# Mutations in a minibinder directed at a Streptomyces SMI1/KNR4 family protein

The target is an SMI1/KNR4 family protein from Streptomyces, possibly a single domain of it. Its site combines glycine-rich loops with short stretches of strand and helix, presenting acidic, amide and aromatic side chains. The binder has 79 residues and meets this surface with its strands and adjoining loops.

Target sequence: MTVADERLDAEWLRGWCEQVGAALAKLMESFQARFGFEPGSNVVVQASEASHQATVVLVELTPIPSDLTTMYWVIDEVCLPNVENGYFVHPASLVADHFREYGAIQIDGEEPALVFASDGGGHLFALAGSGRVWRSTTASWFDQFDLAAASLQEFFEGLSRQISGQL

Starting binder sequence: MKIARIKPPYINENGLLVALVNVETDSGLPVFLKAEIDESGKVKATITVYSRSKKVDKEELKKALEKVIELMKELLEKQ

Folding the sequences together gives this model.
């Protein structure tokens, strides 16, 4: 069965980046014709030496879920302003800045979670030490978070479905 | 300034009418305005700015805010 492994696999994520990169190229190619305006920047940015250094800084600042470390060895960031309500997977430097400002997210019955993504509707996405992904119910960092995905891989599969739905 | 998305308002799974517009400024700053309208006609509005930098050009932000409000008015008038 192709059920996602709870632990994020770097090779799976590299495949995701290739698949999504192709889908985004197709979306961008036809965007003006379909929607009548120029698109924003819809891109998966591959990790670089600089982004890896930012991840080292983050890990030294606070313990992070192992899946987030795996993610940042493959991806710098994801920017999807034109997919549904907009989705953004944050670079490690931004995650570190947010942690310095707000700390970890406290969720009842859960290990502390680190905000790593957001959307254009004001929702924040946090990855818990358990590997679960939580989504804020408001734009506030201090309100309730609801379970959004059982794993980081399931979260990325959700992004793939949103992107494919725009084709 | 780019208009990144205009789609028709829709009813979400909670029964709220959702309208969302967004722009991307010349410097690449995404700015979103979301309106959620319940059955009684109460409105909640959320503005989201995705800044990777702590410093945002105030004039660019002002223009983006004016534009998303204009787009929201146009979107809602089509209802």
């Amino acid at each position: 069965m192709t059920v996602a492994d709870e632990r994020l696999d770097a090779e799976w994520l590299r495949g995701w980046c290739e698949q999504v990169g192709a889908a985004l190229a197709k979306l961008m190619e036809s965007f003006q014709a379909r929607f009548g305006f120029e698109p924003g920047s819809n891109v998966v940015v591959q990790a670089s030496e600089a982004s890896h250094q930012a991840t080292v800084v983050l890990v030294e600042l606070t313990p992070i879920p192992s899946d987030l470390t795996t993610m940042y060895w493959v991806i710098d960031e994801v920017c999807l302003p034109n997919v549904e309500n907009g989705y953004f997977v944050h670079p490690a430097s931004l995650v570190a800045d947010h942690f310095r400002e707000y700390g970890a997210i406290q969720i009842d019955g859960e290990e502390p979670a680190l905000v790593f993504a957001s959307d254009g509707g004001g929702h924040l996405f946090a990855l818990a030490g358990s590997g679960r992904v939580w989504r804020s119910t408001t734009a506030s960092w201090f309100d309730q978070f609801d379970l959004a995905a059982a794993s980081l891989q399931e979260f990325f599969e959700g992004l793939s479905r949103q992107i494919s739905g725009q084709l | 300034m780019k208009i990144a998305r205009i789609k028709p308002p829709y009813i979400n799974e909670n029964g709220l009418l959702v309208a969302l517009v967004n722009v991307e400024t010349d410097s690449g700053l995404p700015v979103f305005l979301k309106a959620e309208i319940d059955e009684s006609g109460k409105v909640k509005a959320t503005i989201t700015v995705y800044s990777r930098s702590k410093k945002v050009d105030k004039e660019e932000l002002k223009k983006a805010l004016e534009k998303v409000i204009e787009l929201m008015k146009e979107l809602l008038e089509k209802q």

All structures and binding outcomes here come from computation, with no experimental measurement behind them. Each mutant is made from, and compared with, the best design so far, called the incumbent.

## The N-terminal loop and second strand

For the mutant combining Ala4 to Glu and Lys54 to His, we would expect binding to be far weaker than the incumbent's. In the starting binder, the backbone of Ala4 hydrogen-bonds to target Asn82, while Lys54, in another loop, rests against target Asp97. The mutant cannot be placed reliably. A new carboxylate near target Glu38 may be repelled, and histidine gives up most of lysine's positive charge, but the two effects cannot be separated.

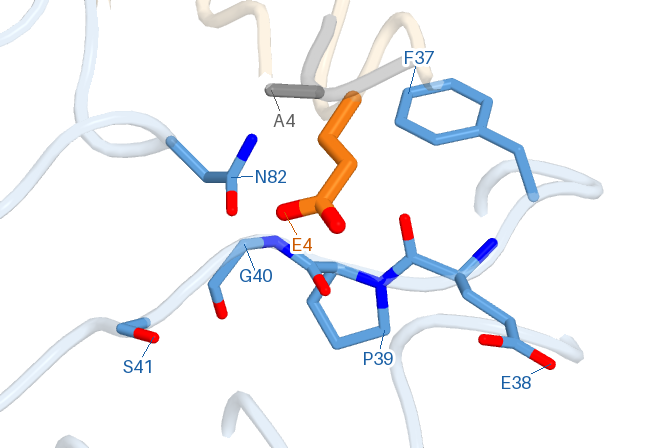
Ala4 to Glu, overlaid on the earlier pose near target Phe37, Glu38 and Asn82, with the old side chain gray, the new one orange and target residues blue. The close-ups each come from a single predicted structure, whose polar contacts are dashed; the discussion ignores those that don't recur across predictions.

Against the incumbent, Leu20 to Met with Asn22 to Arg is predicted to make a much poorer binder. Both lie on the second strand, where Leu20 packs against target Asn85 and Asn22 grazes target Pro81 and Asn82. No dependable pose emerges. A long, charged arginine might crowd this spot, although methionine could also be responsible.

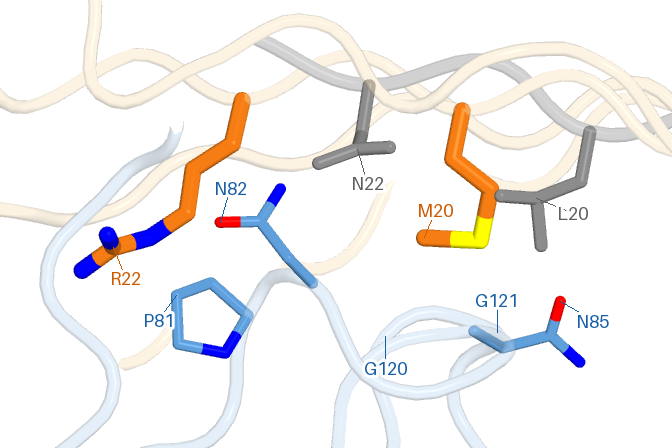
Leu20 to Met and Asn22 to Arg, with target Pro81, Asn82 and Asn85.

With Ile3 to Ser and Ala4 to Gly, predicted binding improves, and this mutant becomes the incumbent. Ile3 only brushes target Phe37 and Glu38 beforehand. Afterward, both new residues lightly touch Phe37, and the backbone hydrogen bond from position 4 to target Asn82 is absent. Elsewhere, binder Phe32 gains packing on target Pro81. A smaller, more flexible loop may let the sheet settle more closely, though neither mutation can be credited alone.

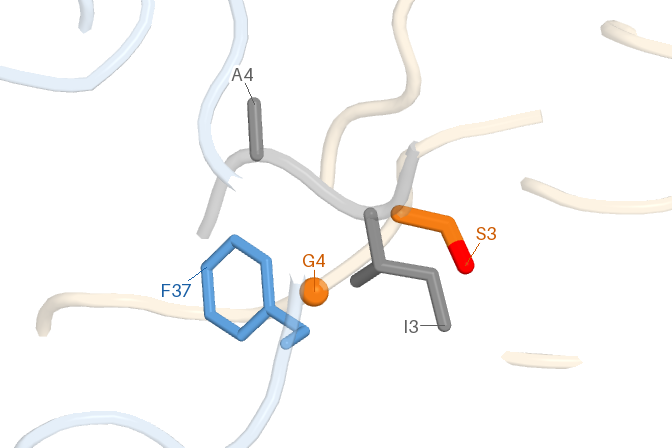
Ile3 to Ser and Ala4 to Gly beside target Phe37, with the old binder overlaid on the new pose.

The computed effect of Ser3 to Thr, Lys7 to Glu and Lys44 to Ala is strongly detrimental. Position 3 remains at the fringe, and position 44, on the fourth strand, has no lasting target contact in either form. Lys7, however, forms a salt bridge with target Glu84, whereas Glu7 holds no stable contact. Replacing an attractive charge with a repulsive one is the likeliest cause.

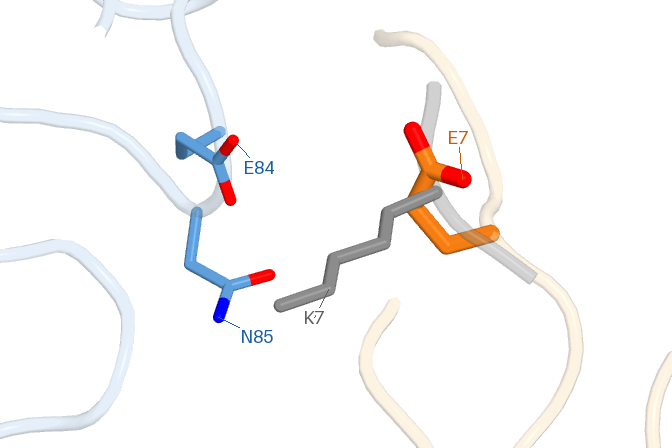
Lys7 to Glu, with target Glu84 and Asn85.

If the binder takes on Lys7 to Asn and Glu24 to Asp, its engagement with the target will likely be severely impaired. In the incumbent, Glu24 on the second strand packs against target Gly40 and hydrogen-bonds to target Ser41, including its backbone. Aspartate keeps the charge with less reach, while neutral asparagine cannot reproduce the salt bridge of Lys7. The mutant's position is too uncertain to show which contacts survive.

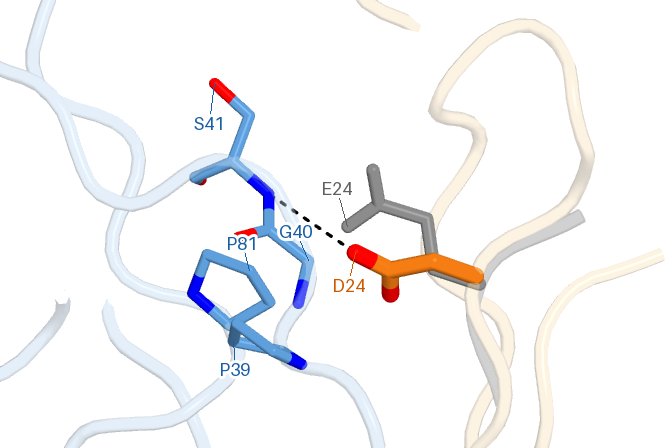
Glu24 to Asp, with target Pro39, Gly40, Ser41 and Pro81.

## The flanks of the sheet

Following Leu20 to Ser and Arg52 to Val, the target is predicted to be bound far less well than by the incumbent. Arg52, in the loop after the fourth strand, lies along target Glu77 and forms a salt bridge with it. Valine has neither the length nor the charge for this, and serine offers little of the surface that Leu20 lays against target Asn85. Either loss could explain why no convincing complex is obtained.

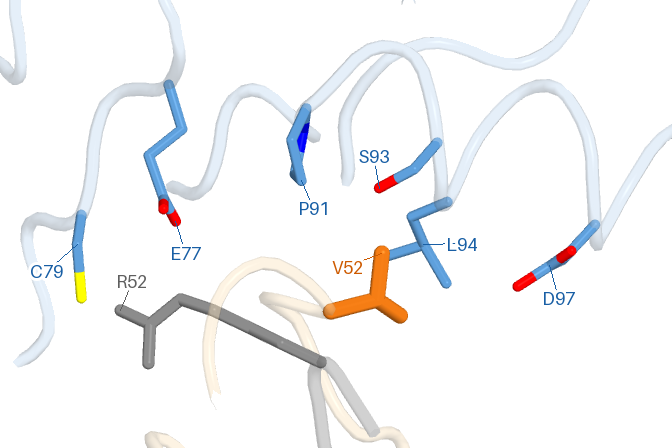
Arg52 to Val, with target Glu77, Pro91, Leu94 and Asp97.

For the mutant carrying Ile6 to Phe, Lys7 to Val and Glu24 to Trp, expected binding is much weaker than the incumbent's. The original residues pack on target Asn82, pair with Glu84 and hydrogen-bond to Ser41, respectively. The replacements remove two charges and add two bulky rings against polar loops. The model settles on no trustworthy arrangement, so the blame cannot be apportioned.

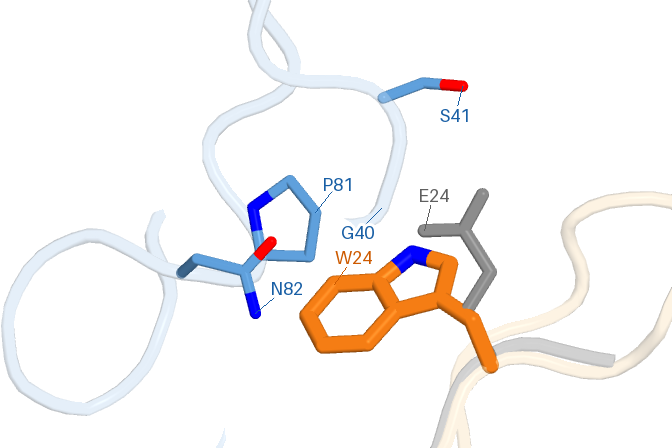
Glu24 to Trp, overlaid on the earlier pose near target Gly40, Ser41, Pro81 and Asn82.

Ser51 to Lys is predicted to leave binding essentially unchanged, and the incumbent stays. Ser51, a loop residue, makes no persistent target contact, and lysine only skims target Leu94. The added charge finds no acidic partner, which probably explains why it brings no benefit.

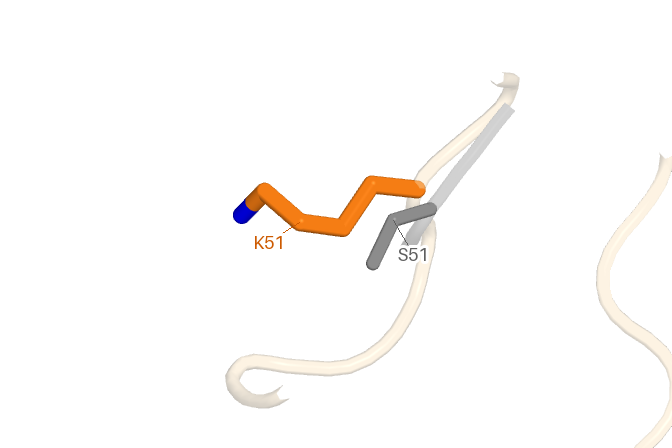
Ser51 to Lys, with no target residue near enough to be drawn.

With Tyr10 to Leu, Glu24 to Leu and Arg52 to Phe, modelled binding deteriorates sharply. Tyr10, on the first strand, hydrogen-bonds to target Asn85 in the incumbent, while Glu24 and Arg52 engage target Ser41 and Glu77. None of the hydrophobic replacements can form those side-chain bonds, and the mutant has no well-defined placement. Nonpolar surface appears to be a poor substitute for this set of polar contacts.

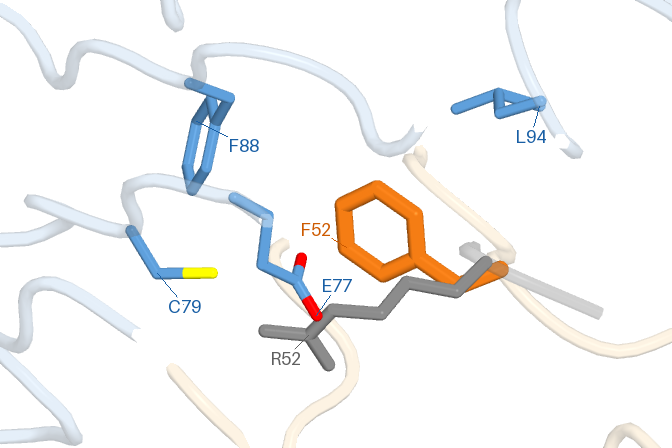
Arg52 to Phe, overlaid on the earlier pose near target Glu77, Cys79, Phe88 and Leu94.

## The aromatic contacts

The predicted effect of Phe32 to Met and Lys34 to Gln, both on the third strand, is highly unfavorable. Phe32 covers target Pro81, Gly86, Phe88 and Gly120, but methionine retains only Phe88 and Gly120. Lys34 packs on target Gly121 and hydrogen-bonds to its backbone and to His123, whereas glutamine bonds to Asn85 instead. Binder Arg5 gains packing on target Phe37, and binder Asn22 gains a hydrogen bond to the Pro81 backbone, but these do not compensate. A flat ring and a long amine seem better suited to this glycine-rich surface, though their contributions are not isolated.

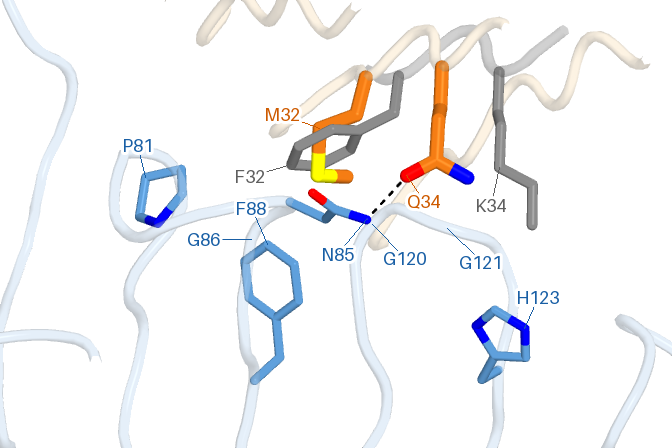
Phe32 to Met and Lys34 to Gln, with target Pro81, Asn85, Gly86, Phe88, Gly120, Gly121 and His123.

If the binder takes on Ile6 to Ala, Lys7 to Tyr and Tyr50 to Phe, its engagement will likely be greatly reduced. Tyr50, on the fourth strand, nestles against target Phe88, His90 and Leu94, and phenylalanine keeps the ring while losing the hydroxyl. Alanine trims the side chain that meets target Asn82, and Tyr7 cannot form a salt bridge with Glu84. With no reliable pose and that charge again missing, the result says little about the hydroxyl itself.

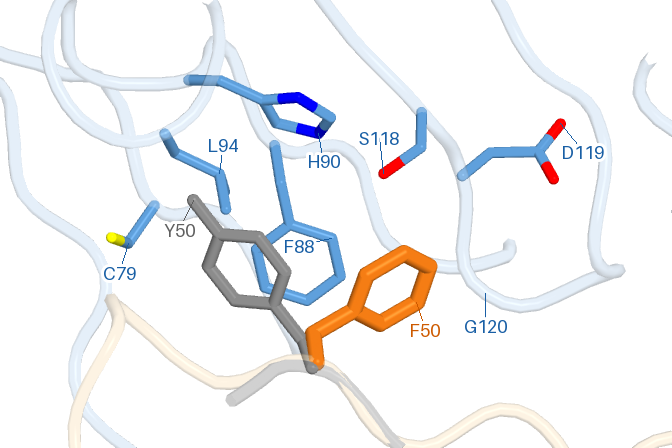
Tyr50 to Phe, overlaid on the earlier pose near target Phe88, His90, Leu94 and Gly120.

Following Tyr10 to Lys, the target is expected to be bound less well than by the incumbent. The hydrogen bond to target Asn85 disappears, and lysine establishes no lasting contact in its place. This single mutation supports a real contribution from tyrosine, whose rigid ring probably positions its hydrogen-bonding group better than a flexible chain can.

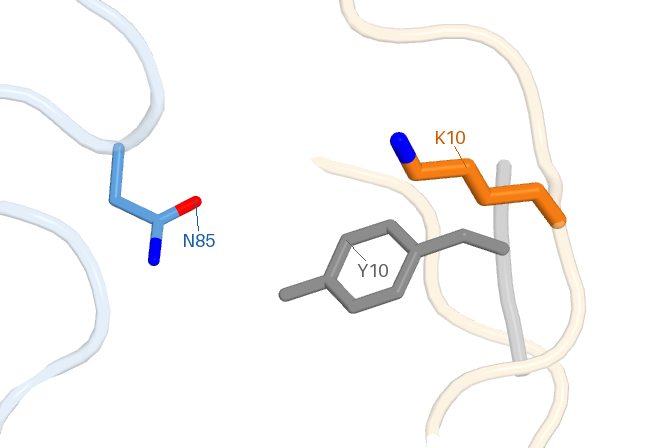
Tyr10 to Lys, beside target Asn85.

## The sheet around target Asn85 and Gly121

For the Leu20 to Ile mutant, we would expect binding on par with the incumbent's, and it is not retained. Both isomers pack against target Asn85, suggesting that an aliphatic side chain of this size serves with either branching pattern.

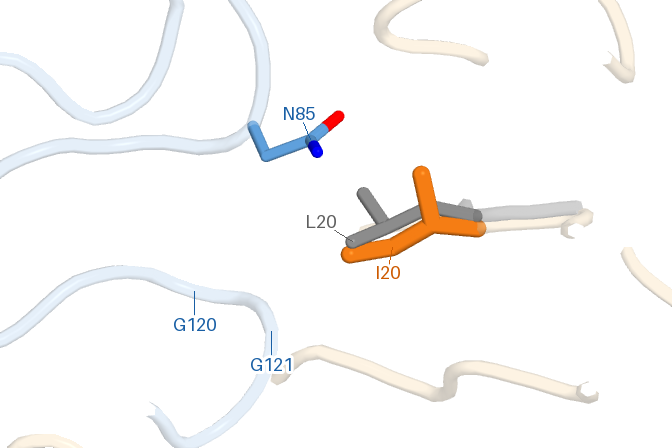
Leu20 to Ile, with target Asn85, Gly120 and Gly121.

Against the incumbent, Leu20 to Ile together with Pro30 to His and Lys54 to Asn is predicted to make a better binder, and all three mutations are carried forward. Ile20 maintains the packing on target Asn85. On the third strand, His30 keeps proline's contact with target Phe88 and extends to Pro81. Lys54 has no stable contact in the outgoing incumbent, while Asn54 grazes target Asp97. Binder Glu24 also gains packing on target Ser41, and binder Arg52 adds a salt bridge to Asp76 and packing on Pro91. Since Ile20 alone is neutral, the gain probably involves His30, Asn54 or both.

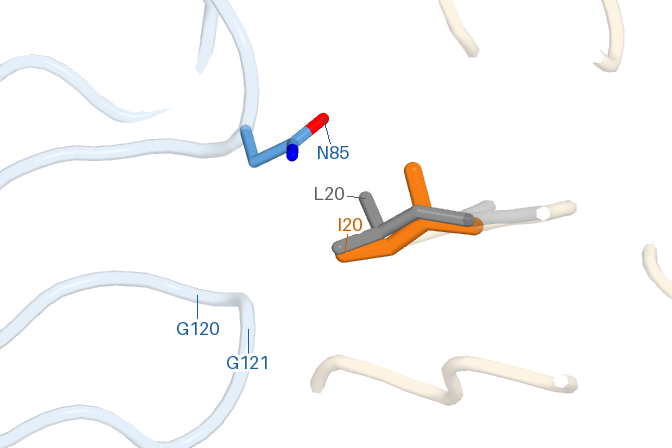
Leu20 to Ile in the combined mutant, with target Asn85, Gly120 and Gly121.

With Arg5 to Lys, Lys7 to Arg and Glu24 to Asp, computed binding holds steady, and the incumbent is kept. Position 5 brushes target Phe37 in either form, and Arg7 preserves the salt bridge to Glu84. Asp24 loses its contacts with target Ser41 but packs on Gly40 and Pro81. This tolerance suggests that Asn7 caused the earlier decline of the Asn7 and Asp24 pair, although the backgrounds differ.

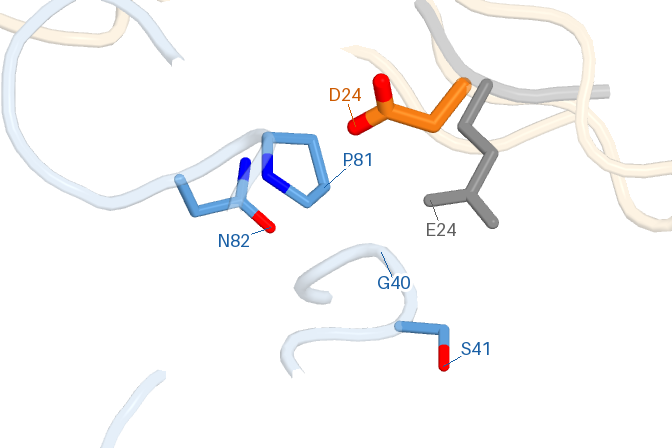
Glu24 to Asp, with target Gly40, Ser41, Pro81 and Asn82.

The predicted effect of Thr46 to Val is favorable, and this mutant becomes the incumbent. On the fourth strand, threonine lightly touches target Gly121, Gly122 and Ala139, while valine lightly touches only Gly121 and Ala139. These contacts do not explain the gain. Exchanging a hydroxyl for a methyl may stabilize the strand or ease the shedding of water.

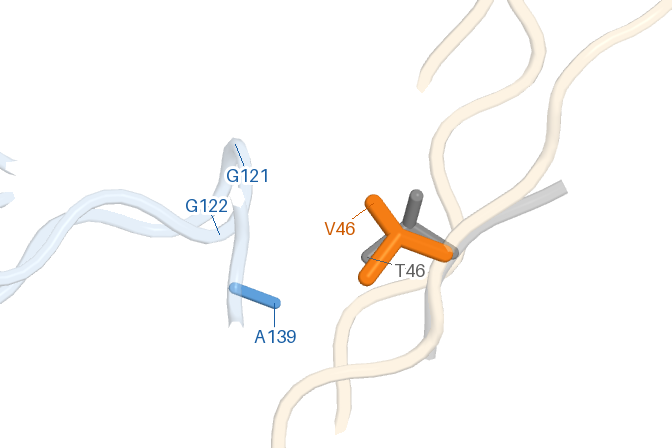
Thr46 to Val, with target Gly121, Gly122 and Ala139.

## The complete interface

The best design overall carries Ser3, Gly4, Ile20, His30, Val46 and Asn54. It is predicted to bind far better than the starting binder, with a confidently modelled interface.

Final binder sequence: MKSGRIKPPYINENGLLVAIVNVETDSGLHVFLKAEIDESGKVKAVITVYSRSNKVDKEELKKALEKVIELMKELLEKQ

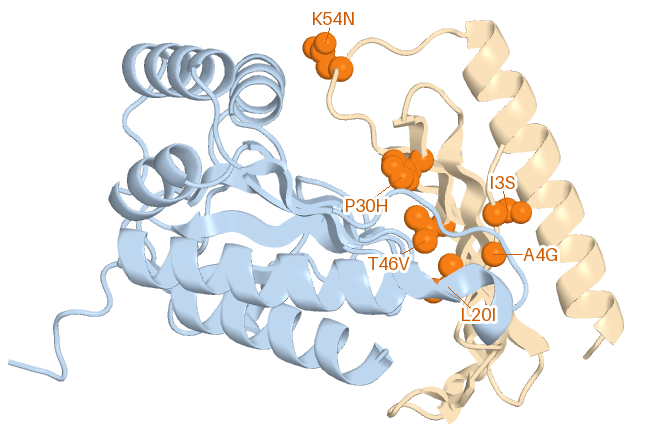
The whole final complex, with the target pale blue, the binder pale orange and side chains that differ from the start as orange spheres.

The predictions favor a core of binder rings: His30 and Phe32 over target Pro81 and Phe88, and Tyr50 against target Phe88, His90 and Leu94. Beside them, binder Lys34 reaches the backbone of target Gly121. Target Asn85 is well served by a hydrogen bond from Tyr10 and by leucine or isoleucine at binder position 20.

Around this core, the models favor positive charges matched to target acids, with lysine or arginine at position 7 for Glu84 and arginine at 52 for Asp76 and Glu77. Position 24 accepts glutamate or, in one combination, aspartate near target Gly40. Valine is preferred to threonine at 46, and small residues at 3 and 4 are favored as a pair. In the final model, that loop also hydrogen-bonds to target Asn82 through Gly4 and to Glu84 and Asn85 through Arg5, while Ile6 packs on target Phe31, Phe35 and Gln166.

The predictions argue against removing the positive charge at 7 or 52, placing hydrophobic residues at 24, replacing Phe32 and Lys34 together, or exchanging Tyr10 for lysine. Only the last of these is tested alone, so the others remain inferences from combined mutations.